A minibinder against a Pilibacter termitis nucleotidyl transferase domain protein

The starting design was a helical minibinder of 93 residues, set against the polymerase nucleotidyl transferase domain-containing protein of Pilibacter termitis. Every structure and binding outcome described here was computed rather than measured.

Target sequence: MVYTIEEIKEKVKPIAKKYHVKEMYLFGSYARGTATDSSDLDFVVVGNLKRMIPISIDLQETFHLENDVLSEEQMNTMSSPIGRKIKEDFEREKVIVYEE

Starting design: MSKEEAHELLKKMLIEAAKEVLEKGEIKEESFERYKDKLFEILDSKVENNFDLSAFKDAIDVFDEYRAVVGDPYILELQKILKKRYLEVKKNQ

The two are predicted to dock like this:
């Protein structure tokens, strides 16, 4: 089962509201359209620096998928070679899935 | 070890990791293994298997506070470890 972008938008909305997130972006295989049944969900949140793990927990309980949640600040400060690649891929492929 | 001692050790570990990223531009693999070992020591300390859900929520809050502005793929791996352990404890309560 692979979620559609519209299903993702619907399901993240109550979580984003609960944590007062300003914006939420999807990236990775789901944003690229290459997701499989076992693909992780990858998100960046804007406007909530200190609740990424609680957000990730709620997302895992909602989608039953592994997921990563980063703050905008974490993404922007990626400086390792691998981290810079992640940042470049995010900027290229990000899909907005929530904004207040 | 007490919850307060575990909390302080986690804070110190995360400050050290953040300093490594700021000073060296990345967390090195050998440093990550050391941080991972410290995290497991904290989670499996002398109160092992007795680290209740409240203490996990406190550890999650400490982790989110001290890593929130520093990005590195190994910080994400430490986040996953903490989340996985929290979910395991929650499932058993």
């Amino acid at each position: 089962m692979v979620y559609t972008i519209e299903e993702i938008k619907e399901k993240v909305k109550p979580i984003a509201k609960k944590y007062h997130v300003k914006e939420m972006y999807l990236f990775g295989s789901y944003a690229r359209g290459t997701a499989t049944d076992s693909s992780d969900l990858d998100f960046v949140v804007v406007g909530n620096l200190k609740r990424m793990i609680p957000i990730s927990i709620d997302l895992q309980e909602t989608f039953h998928l592994e997921n990563d949640v980063l703050s905008e600040e974490q993404m922007n400060t990626m400086s390792s070679p691998i981290g810079r690649k992640i940042k470049e891929d995010f900027e290229r492929e990000k899909v907005i899935v929530y904004e207040e | 070890m007490s919850k307060e001692e575990a909390h302080e050790l986690l804070k110190k570990m995360l400050i050290e990791a953040a300093k490594e990223v700021l000073e060296k531009g990345e967390i090195k693999e050998e440093s990550f293994e050391r941080y991972k070992d410290k995290l497991f020591e904290i989670l499996d300390s002398k109160v092992e298997n007795n680290f209740d859900l409240s203490a996990f929520k406190d550890a999650i809050d400490v982790f989110d506070e001290y890593r929130a502005v520093v990005g590195d793929p190994y910080i994400l791996e430490l986040q996953k470890i903490l989340k996985k352990r929290y979910l395991e404890v929650k499932k058993n309560q």

The binder sat mainly on its third and fourth helices. From helix 3, Ile60, Phe63 and Asp64 gathered around target Ile53, while Arg67 reached target Met52 and Gln74. Helix 4 laid Pro73, Leu76 and Tyr86 on hydrophobic surface, and its Lys80 and Lys90 paired with target Asp68 and Glu61. A binder loop at Gly25 met target Ser79 and Ser80.

1. What Glu26→Ser/Val70→Ser did was sharply reduce predicted binding relative to the starting design. Both were loop positions: Glu26 had rested on target Ser80, and Val70 had only grazed target Gln74 and Thr77. The mutant could not be placed reliably on the target. The smaller serines may have left the loops less supported, but neither swap was tested alone.

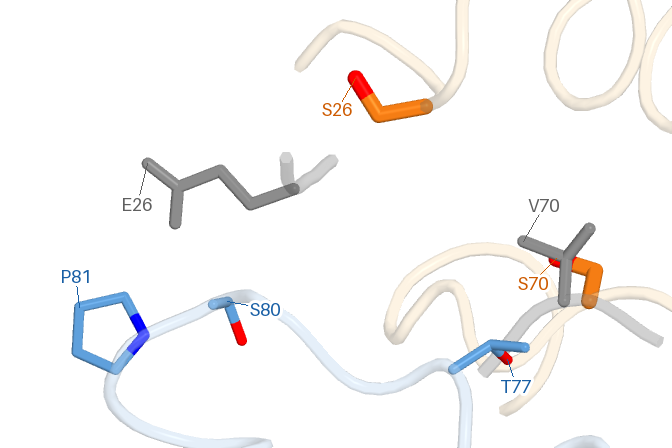
Glu26→Ser/Val70→Ser, with old side chains in gray, new ones in orange, and target Thr77, Ser80 and Pro81 in blue. The close-ups each come from a single predicted structure, whose polar contacts are dashed; some don't hold up in repeat predictions, and the text doesn't count them.

2. My read on Leu76→Tyr was a large loss in predicted affinity. The leucine, on helix 4, had made a hydrophobic contact with target Leu70, and with tyrosine no dependable binding arrangement emerged. A rigid ring with a polar tip was probably too much for a space that fitted an aliphatic side chain.

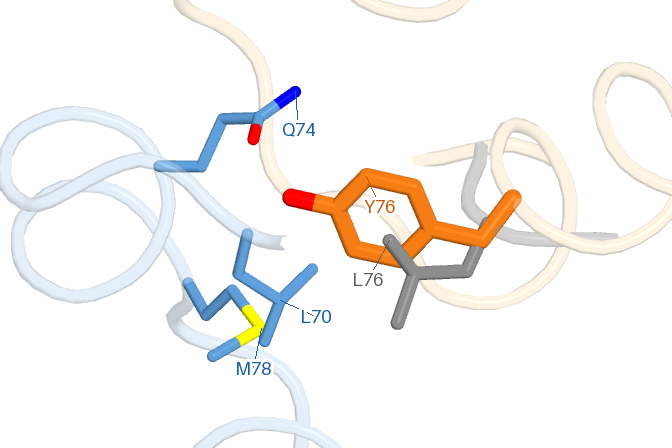
Leu76→Tyr beside target Leu70, Gln74 and Met78.

3. Pro73→Trp rendered the modelled binder far less sticky toward the target. Near the start of helix 4, the proline had lain against target Ile82 and Gly83, whereas the mutant found no convincing fit. Glycine lets a partner approach closely, so the bulky indole may have held the two surfaces apart.

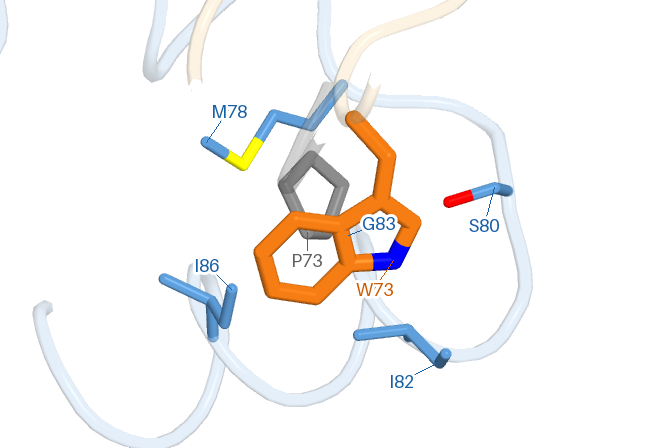
Pro73→Trp among target Met78, Ile82, Gly83 and Ile86.

4. Predicted affinity after Val21→Ile/Ile60→Arg was greatly reduced. Val21, on helix 1, had scarcely reached target Ser79, but Ile60 had covered target Ile53 and Pro54. The mutant's placement was uncertain. A positive charge on that hydrophobic patch, near target Lys50 and Arg51, seemed the likelier cause, although the pairing left this unproven.

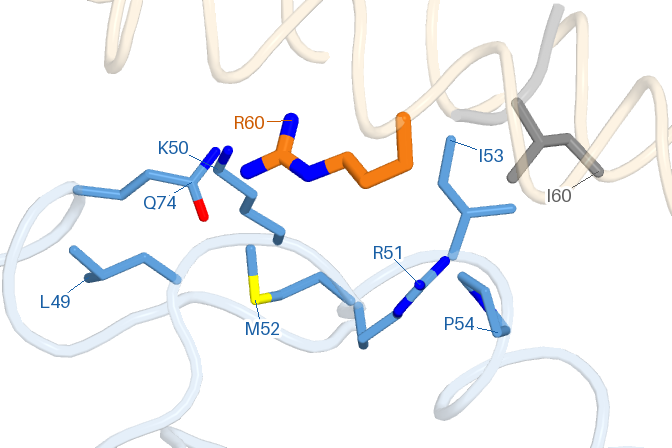
Ile60→Arg near target Lys50, Arg51, Ile53 and Pro54.

5. As a result of Asp64→Phe, computed affinity fell steeply. The aspartate had nestled against target Lys50, Arg51 and Ile53 and hydrogen-bonded to the Ile53 backbone. A carboxylate suits the start of a helix, where backbone NH groups lack partners. Phenylalanine offered neither that bond nor a negative charge, which may explain why no trustworthy complex was predicted.

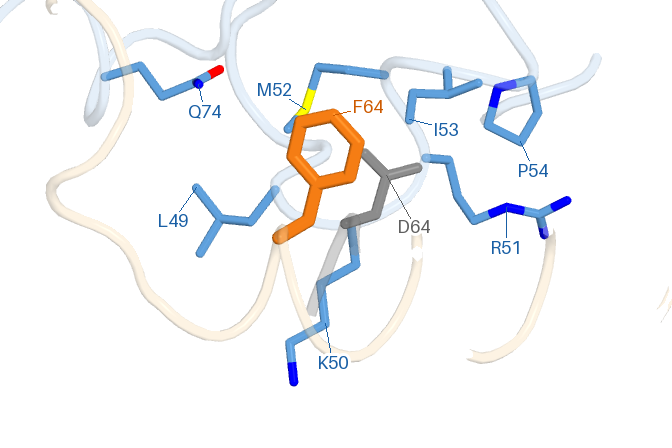
Asp64→Phe laid onto the earlier design's pose, with target Lys50, Arg51, Met52 and Ile53.

6. What Ala68→Asn did, basically, was leave predicted binding as it was. At the end of helix 3, asparagine kept alanine's contact with target Leu49 and its backbone hydrogen bond to target Ser71. It added a bond to the target Leu49 backbone, and binder Asp61 gained a salt bridge with target Arg51. These polar contacts may only have repaid the cost of displacing water. The starting design remained the running best.

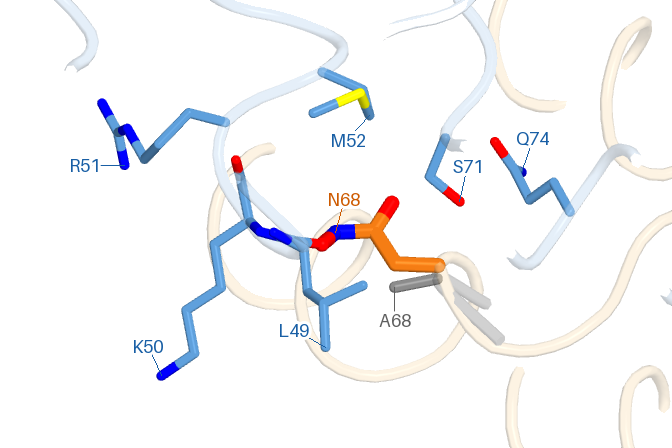
Ala68→Asn beside target Leu49, Lys50 and Ser71.

7. I read Asp64→Glu/Pro73→Thr as a large loss in expected affinity. Glutamate kept the aspartate's neighbours and bonded to the backbone of target Met52 as well as Ile53. Threonine held target Ile82 but lost Gly83, and binder Ala68 came away from target Leu49 and Ser71. Either swap could have shifted the binder, and the extra hydrogen bond evidently did not compensate.

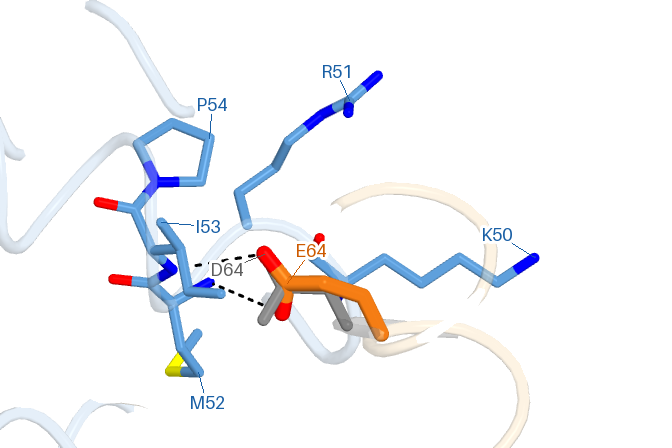
Asp64→Glu against target Lys50, Arg51, Met52 and Ile53.

8. Asp64→Gly/Lys90→Arg left the binder much less sticky in the prediction, with no well-defined position on the target. Glycine removed the carboxylate that had bonded to the target Ile53 backbone, and may also have loosened helix 3. Arginine could in principle have preserved the lysine's salt bridge to target Glu61, so suspicion fell on position 64, though the swaps were not separated.

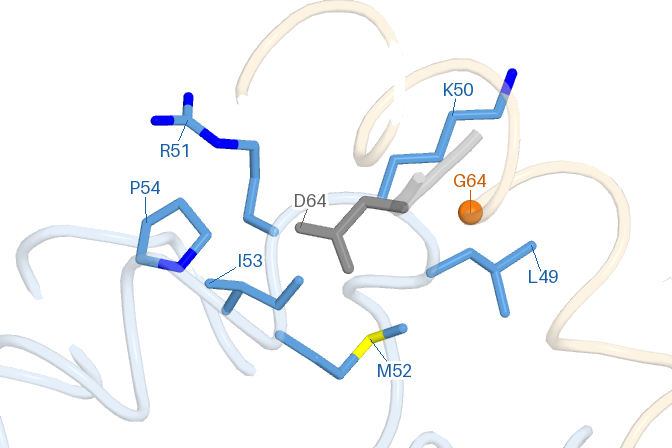
Asp64→Gly laid onto the earlier design's pose, near target Lys50, Arg51 and Ile53.

9. As a result of Arg67→Met, predicted affinity increased greatly. The arginine, on helix 3, had leaned on target Met52 and Gln74 and hydrogen-bonded to the latter. Methionine bonded to target Gln74 through its backbone, and binder Ala68 moved from target Leu49 to Lys50. These contacts alone did not explain the gain. Removing a positive charge near target Lys50 and Arg51, or sparing it partial burial, may have helped. This mutant became the running best.

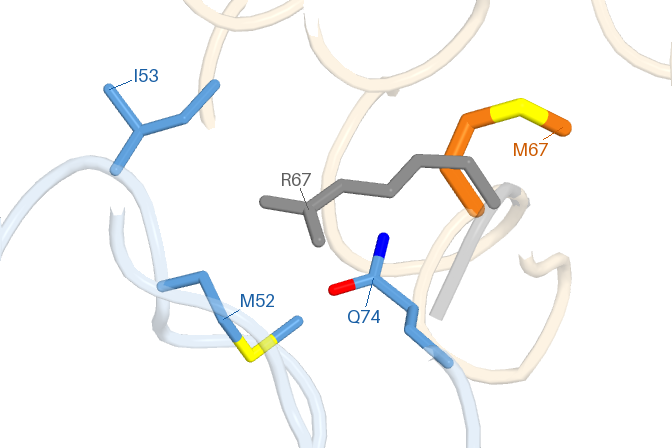
Arg67→Met with target Met52, Ile53 and Gln74.

10. What Ile75→Glu/Lys80→Gln did was severely weaken modelled binding. In the running best, Lys80 had formed salt bridges with target Asp40 and Asp68, while Ile75, also on helix 4, had just brushed target Gln74. The mutant had no reliable placement. Together the swaps made the helix more negative, which probably suited that acidic patch poorly.

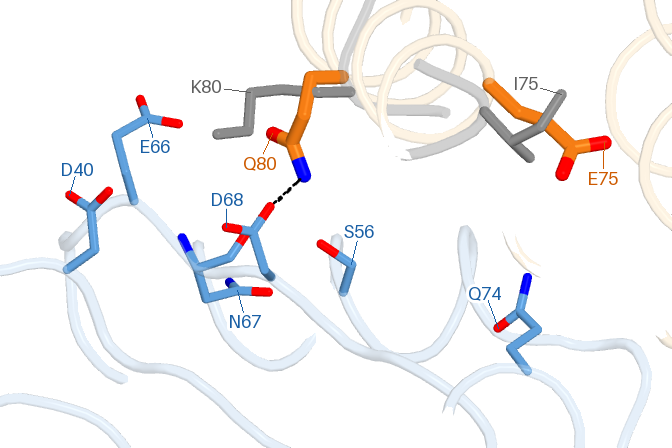
Ile75→Glu/Lys80→Gln with target Asp40, Asp68 and Gln74.

11. My read on Ala68→Tyr was probably no real difference in predicted affinity. Tyrosine retained the contact with target Lys50 and the backbone bond to target Ser71, and also reached target Met52. Binder Gln79 gained a hydrogen bond to target Gln74. As with asparagine, the position seemed to accept a larger side chain without rewarding it, and alanine stayed.

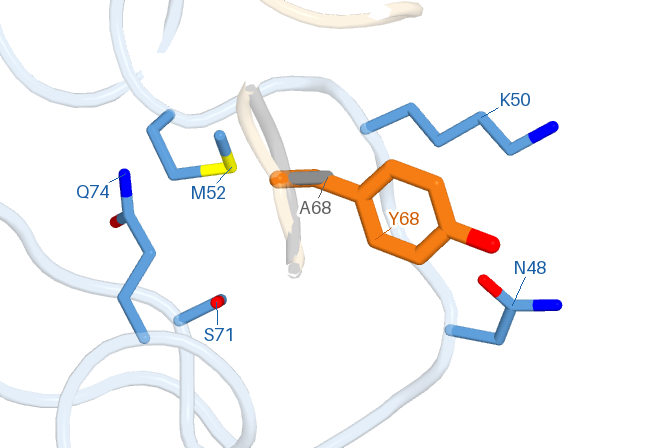
Ala68→Tyr near target Lys50, Met52 and Ser71.

12. Met67→Ile/Leu87→Tyr rendered the binder far less sticky, as computed. Isoleucine kept the backbone bond to target Gln74. On helix 4, tyrosine kept the leucine's contact with target Gln60 and added a bond to the target Ile57 backbone. Binder Gln79 gained a bond to target Gln74 but left target Ile53, binder Asp64 lost target Met52, and binder Val69 lost its backbone bond to target Thr77. Either the β-branched isoleucine or the larger ring may have disturbed the seating.

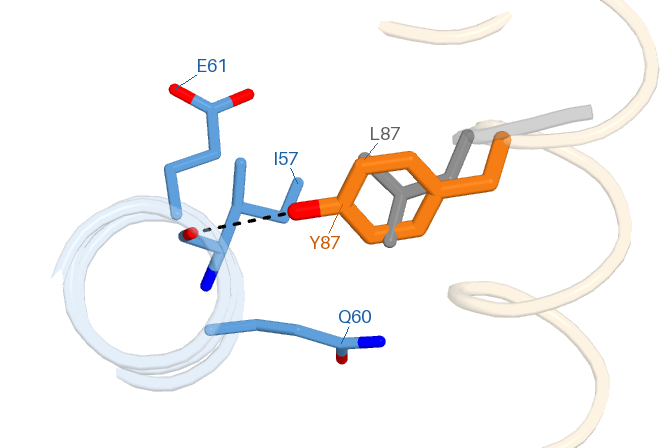
Leu87→Tyr beside target Ile57, Gln60 and Glu61.

13. Expected affinity after Leu76→Phe/Lys83→His was much lower, and the binding geometry was unresolved. Leu76 had touched target Leu70 and Met78. Lys83, further along helix 4, had lain across target Ser56 and Ile57 and bonded to target Ser56, Gln60 and the Asn67 backbone. Histidine probably lacked the reach for that network, and a ring at 76 had already fared badly, so either swap could have been responsible.

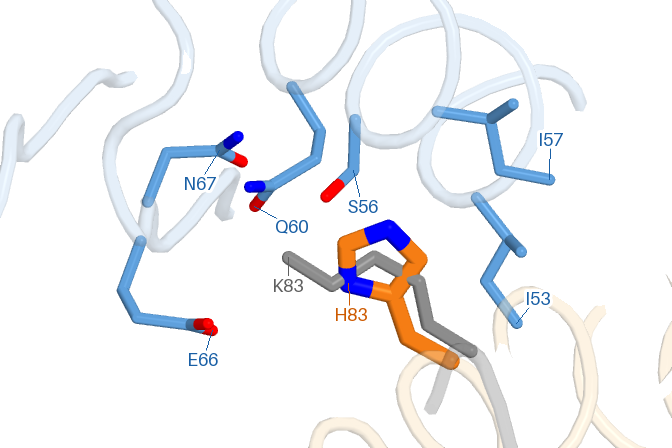
Lys83→His among target Ser56, Ile57, Gln60 and Asn67.

14. As a result of Val70→Thr/Leu82→His, modelled affinity dropped sharply. Val70 had made only glancing contact with target Gln74 and Thr77, while Leu82, on helix 4, had helped enclose target Ile53. No credible complex emerged. Both swaps replaced hydrocarbon with polar groups, which may have weakened that enclosure or the binder's own packing.

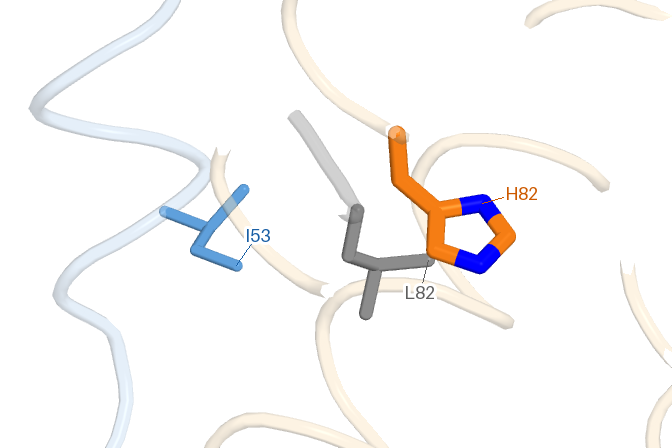
Leu82→His next to target Ile53.

15. What Val69→Gln/Leu76→Ile did was boost predicted binding. In the loop after helix 3, glutamine stayed against target Glu73 but lost valine's backbone bond to target Thr77. Isoleucine kept target Leu70 and exchanged target Met78 for Asp68. Binder Pro73 now reached target Ile86, and binder Gln79 bonded to target Gln74. Helix 4 may have settled more snugly, though neither swap could be credited alone. Both entered the running best.

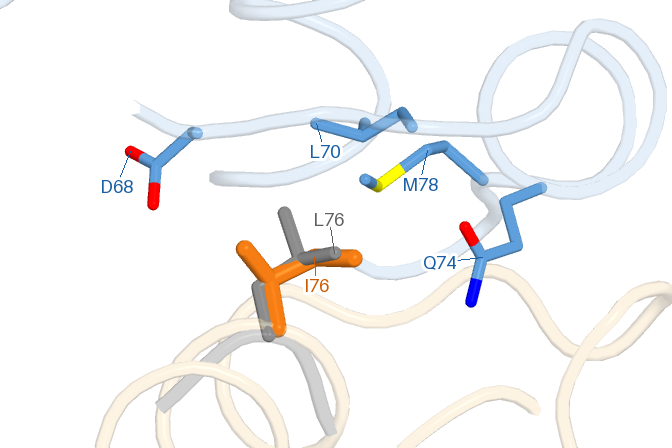
Leu76→Ile with target Asp68, Leu70, Gln74 and Met78.

16. I read Val21→Ile/Leu87→Phe as a loss in computed affinity. Neither side chain at 21 held a steady target contact. Phenylalanine extended the leucine's contact with target Gln60 to Ile57 and Glu61, and binder Lys83 pressed against target Gln60. However, binder Gly25 lost its backbone bond with target Ser80, and binder Pro73 lost target Ile86. Closer contact at one end may have cost the other, or Ile21 may have nudged the loop.

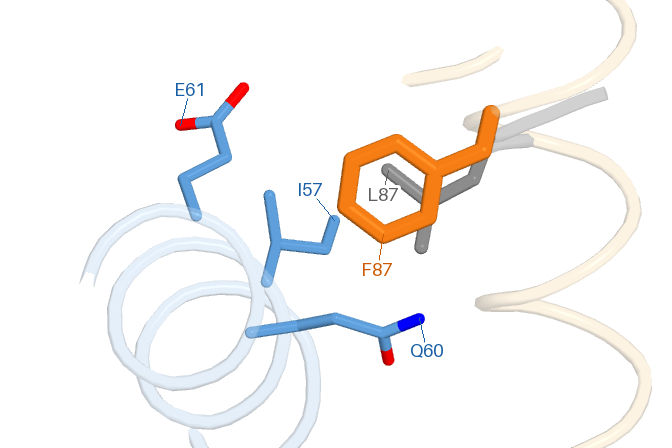
Leu87→Phe against target Ile57, Gln60 and Glu61.

17. Leu87→Met made the modelled binder neither appreciably more nor less sticky. Methionine touched target Ile57 as well as Gln60, and binder Lys83 picked up target Ile53. The flexible chain apparently fitted, but the added contact brought no clear benefit, so leucine was kept.

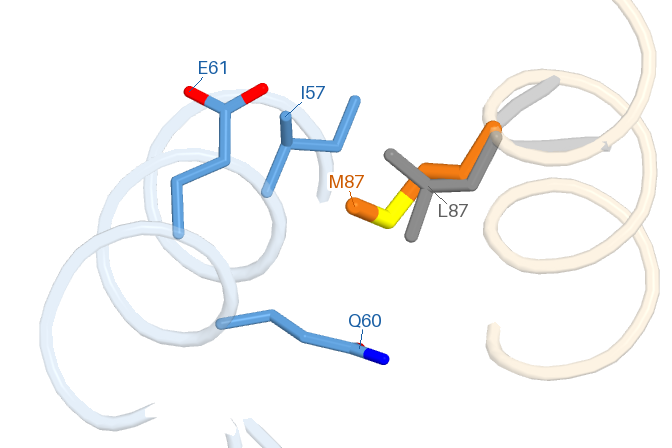
Leu87→Met near target Ile57, Gln60 and Glu61.

18. Predicted affinity after Lys80→Arg was essentially unchanged. Lysine had bridged target Asp40 and Asp68, whereas arginine paired with Asp68 alone. A positive charge at this patch seemed to matter more than its exact partners. The running best retained lysine.

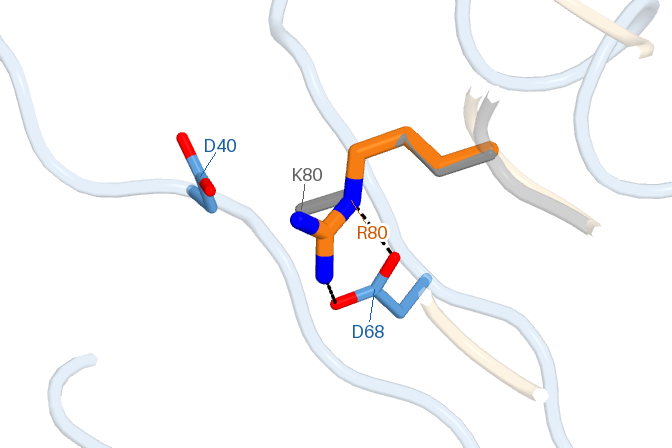
Lys80→Arg facing target Asp40 and Asp68.

The best design overall was mutant 15, carrying Arg67→Met/Val69→Gln/Leu76→Ile. It was predicted to bind far better than the starting design, and its interface was modelled with confidence.

Final design: MSKEEAHELLKKMLIEAAKEVLEKGEIKEESFERYKDKLFEILDSKVENNFDLSAFKDAIDVFDEYMAQVGDPYIIELQKILKKRYLEVKKNQ

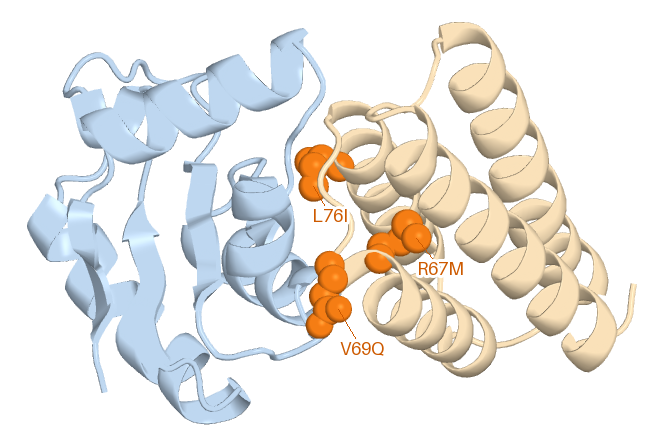
The final complex, with the target in pale blue, the binder in pale orange and the side chains changed from the start as orange spheres.

The predictions favored hydrophobic cover for target Ile53, supplied by binder Ile60, Phe63 and Leu82, with Tyr86 on target Ile57. They favored compact Pro73 against target Ile82 and Gly83, and an aliphatic side chain at 76 against target Leu70. The clearest single gain came from methionine in place of arginine at binder position 67.

The favored polar anchors were binder Asp64 at the backbone of target Met52 and Ile53, lysine or arginine at 80 facing target Asp68, and Lys83 among target Ser56, Gln60 and Asn67. Backbone bonds from binder Gly25, Ala68 and Gly71 and the Lys90 salt bridge completed the seating. Binder position 68 tolerated asparagine or tyrosine, and 87 tolerated methionine, but their extra contacts did not improve predicted binding.

The predictions argued directly against aromatic rings at binder positions 64, 73 and 76. On the weaker evidence of paired swaps, they also discouraged arginine at 60, glycine or glutamate at 64, isoleucine at 67, small polar residues at 70, loss of the charge at 80, histidine at 82 or 83, and rings at 87.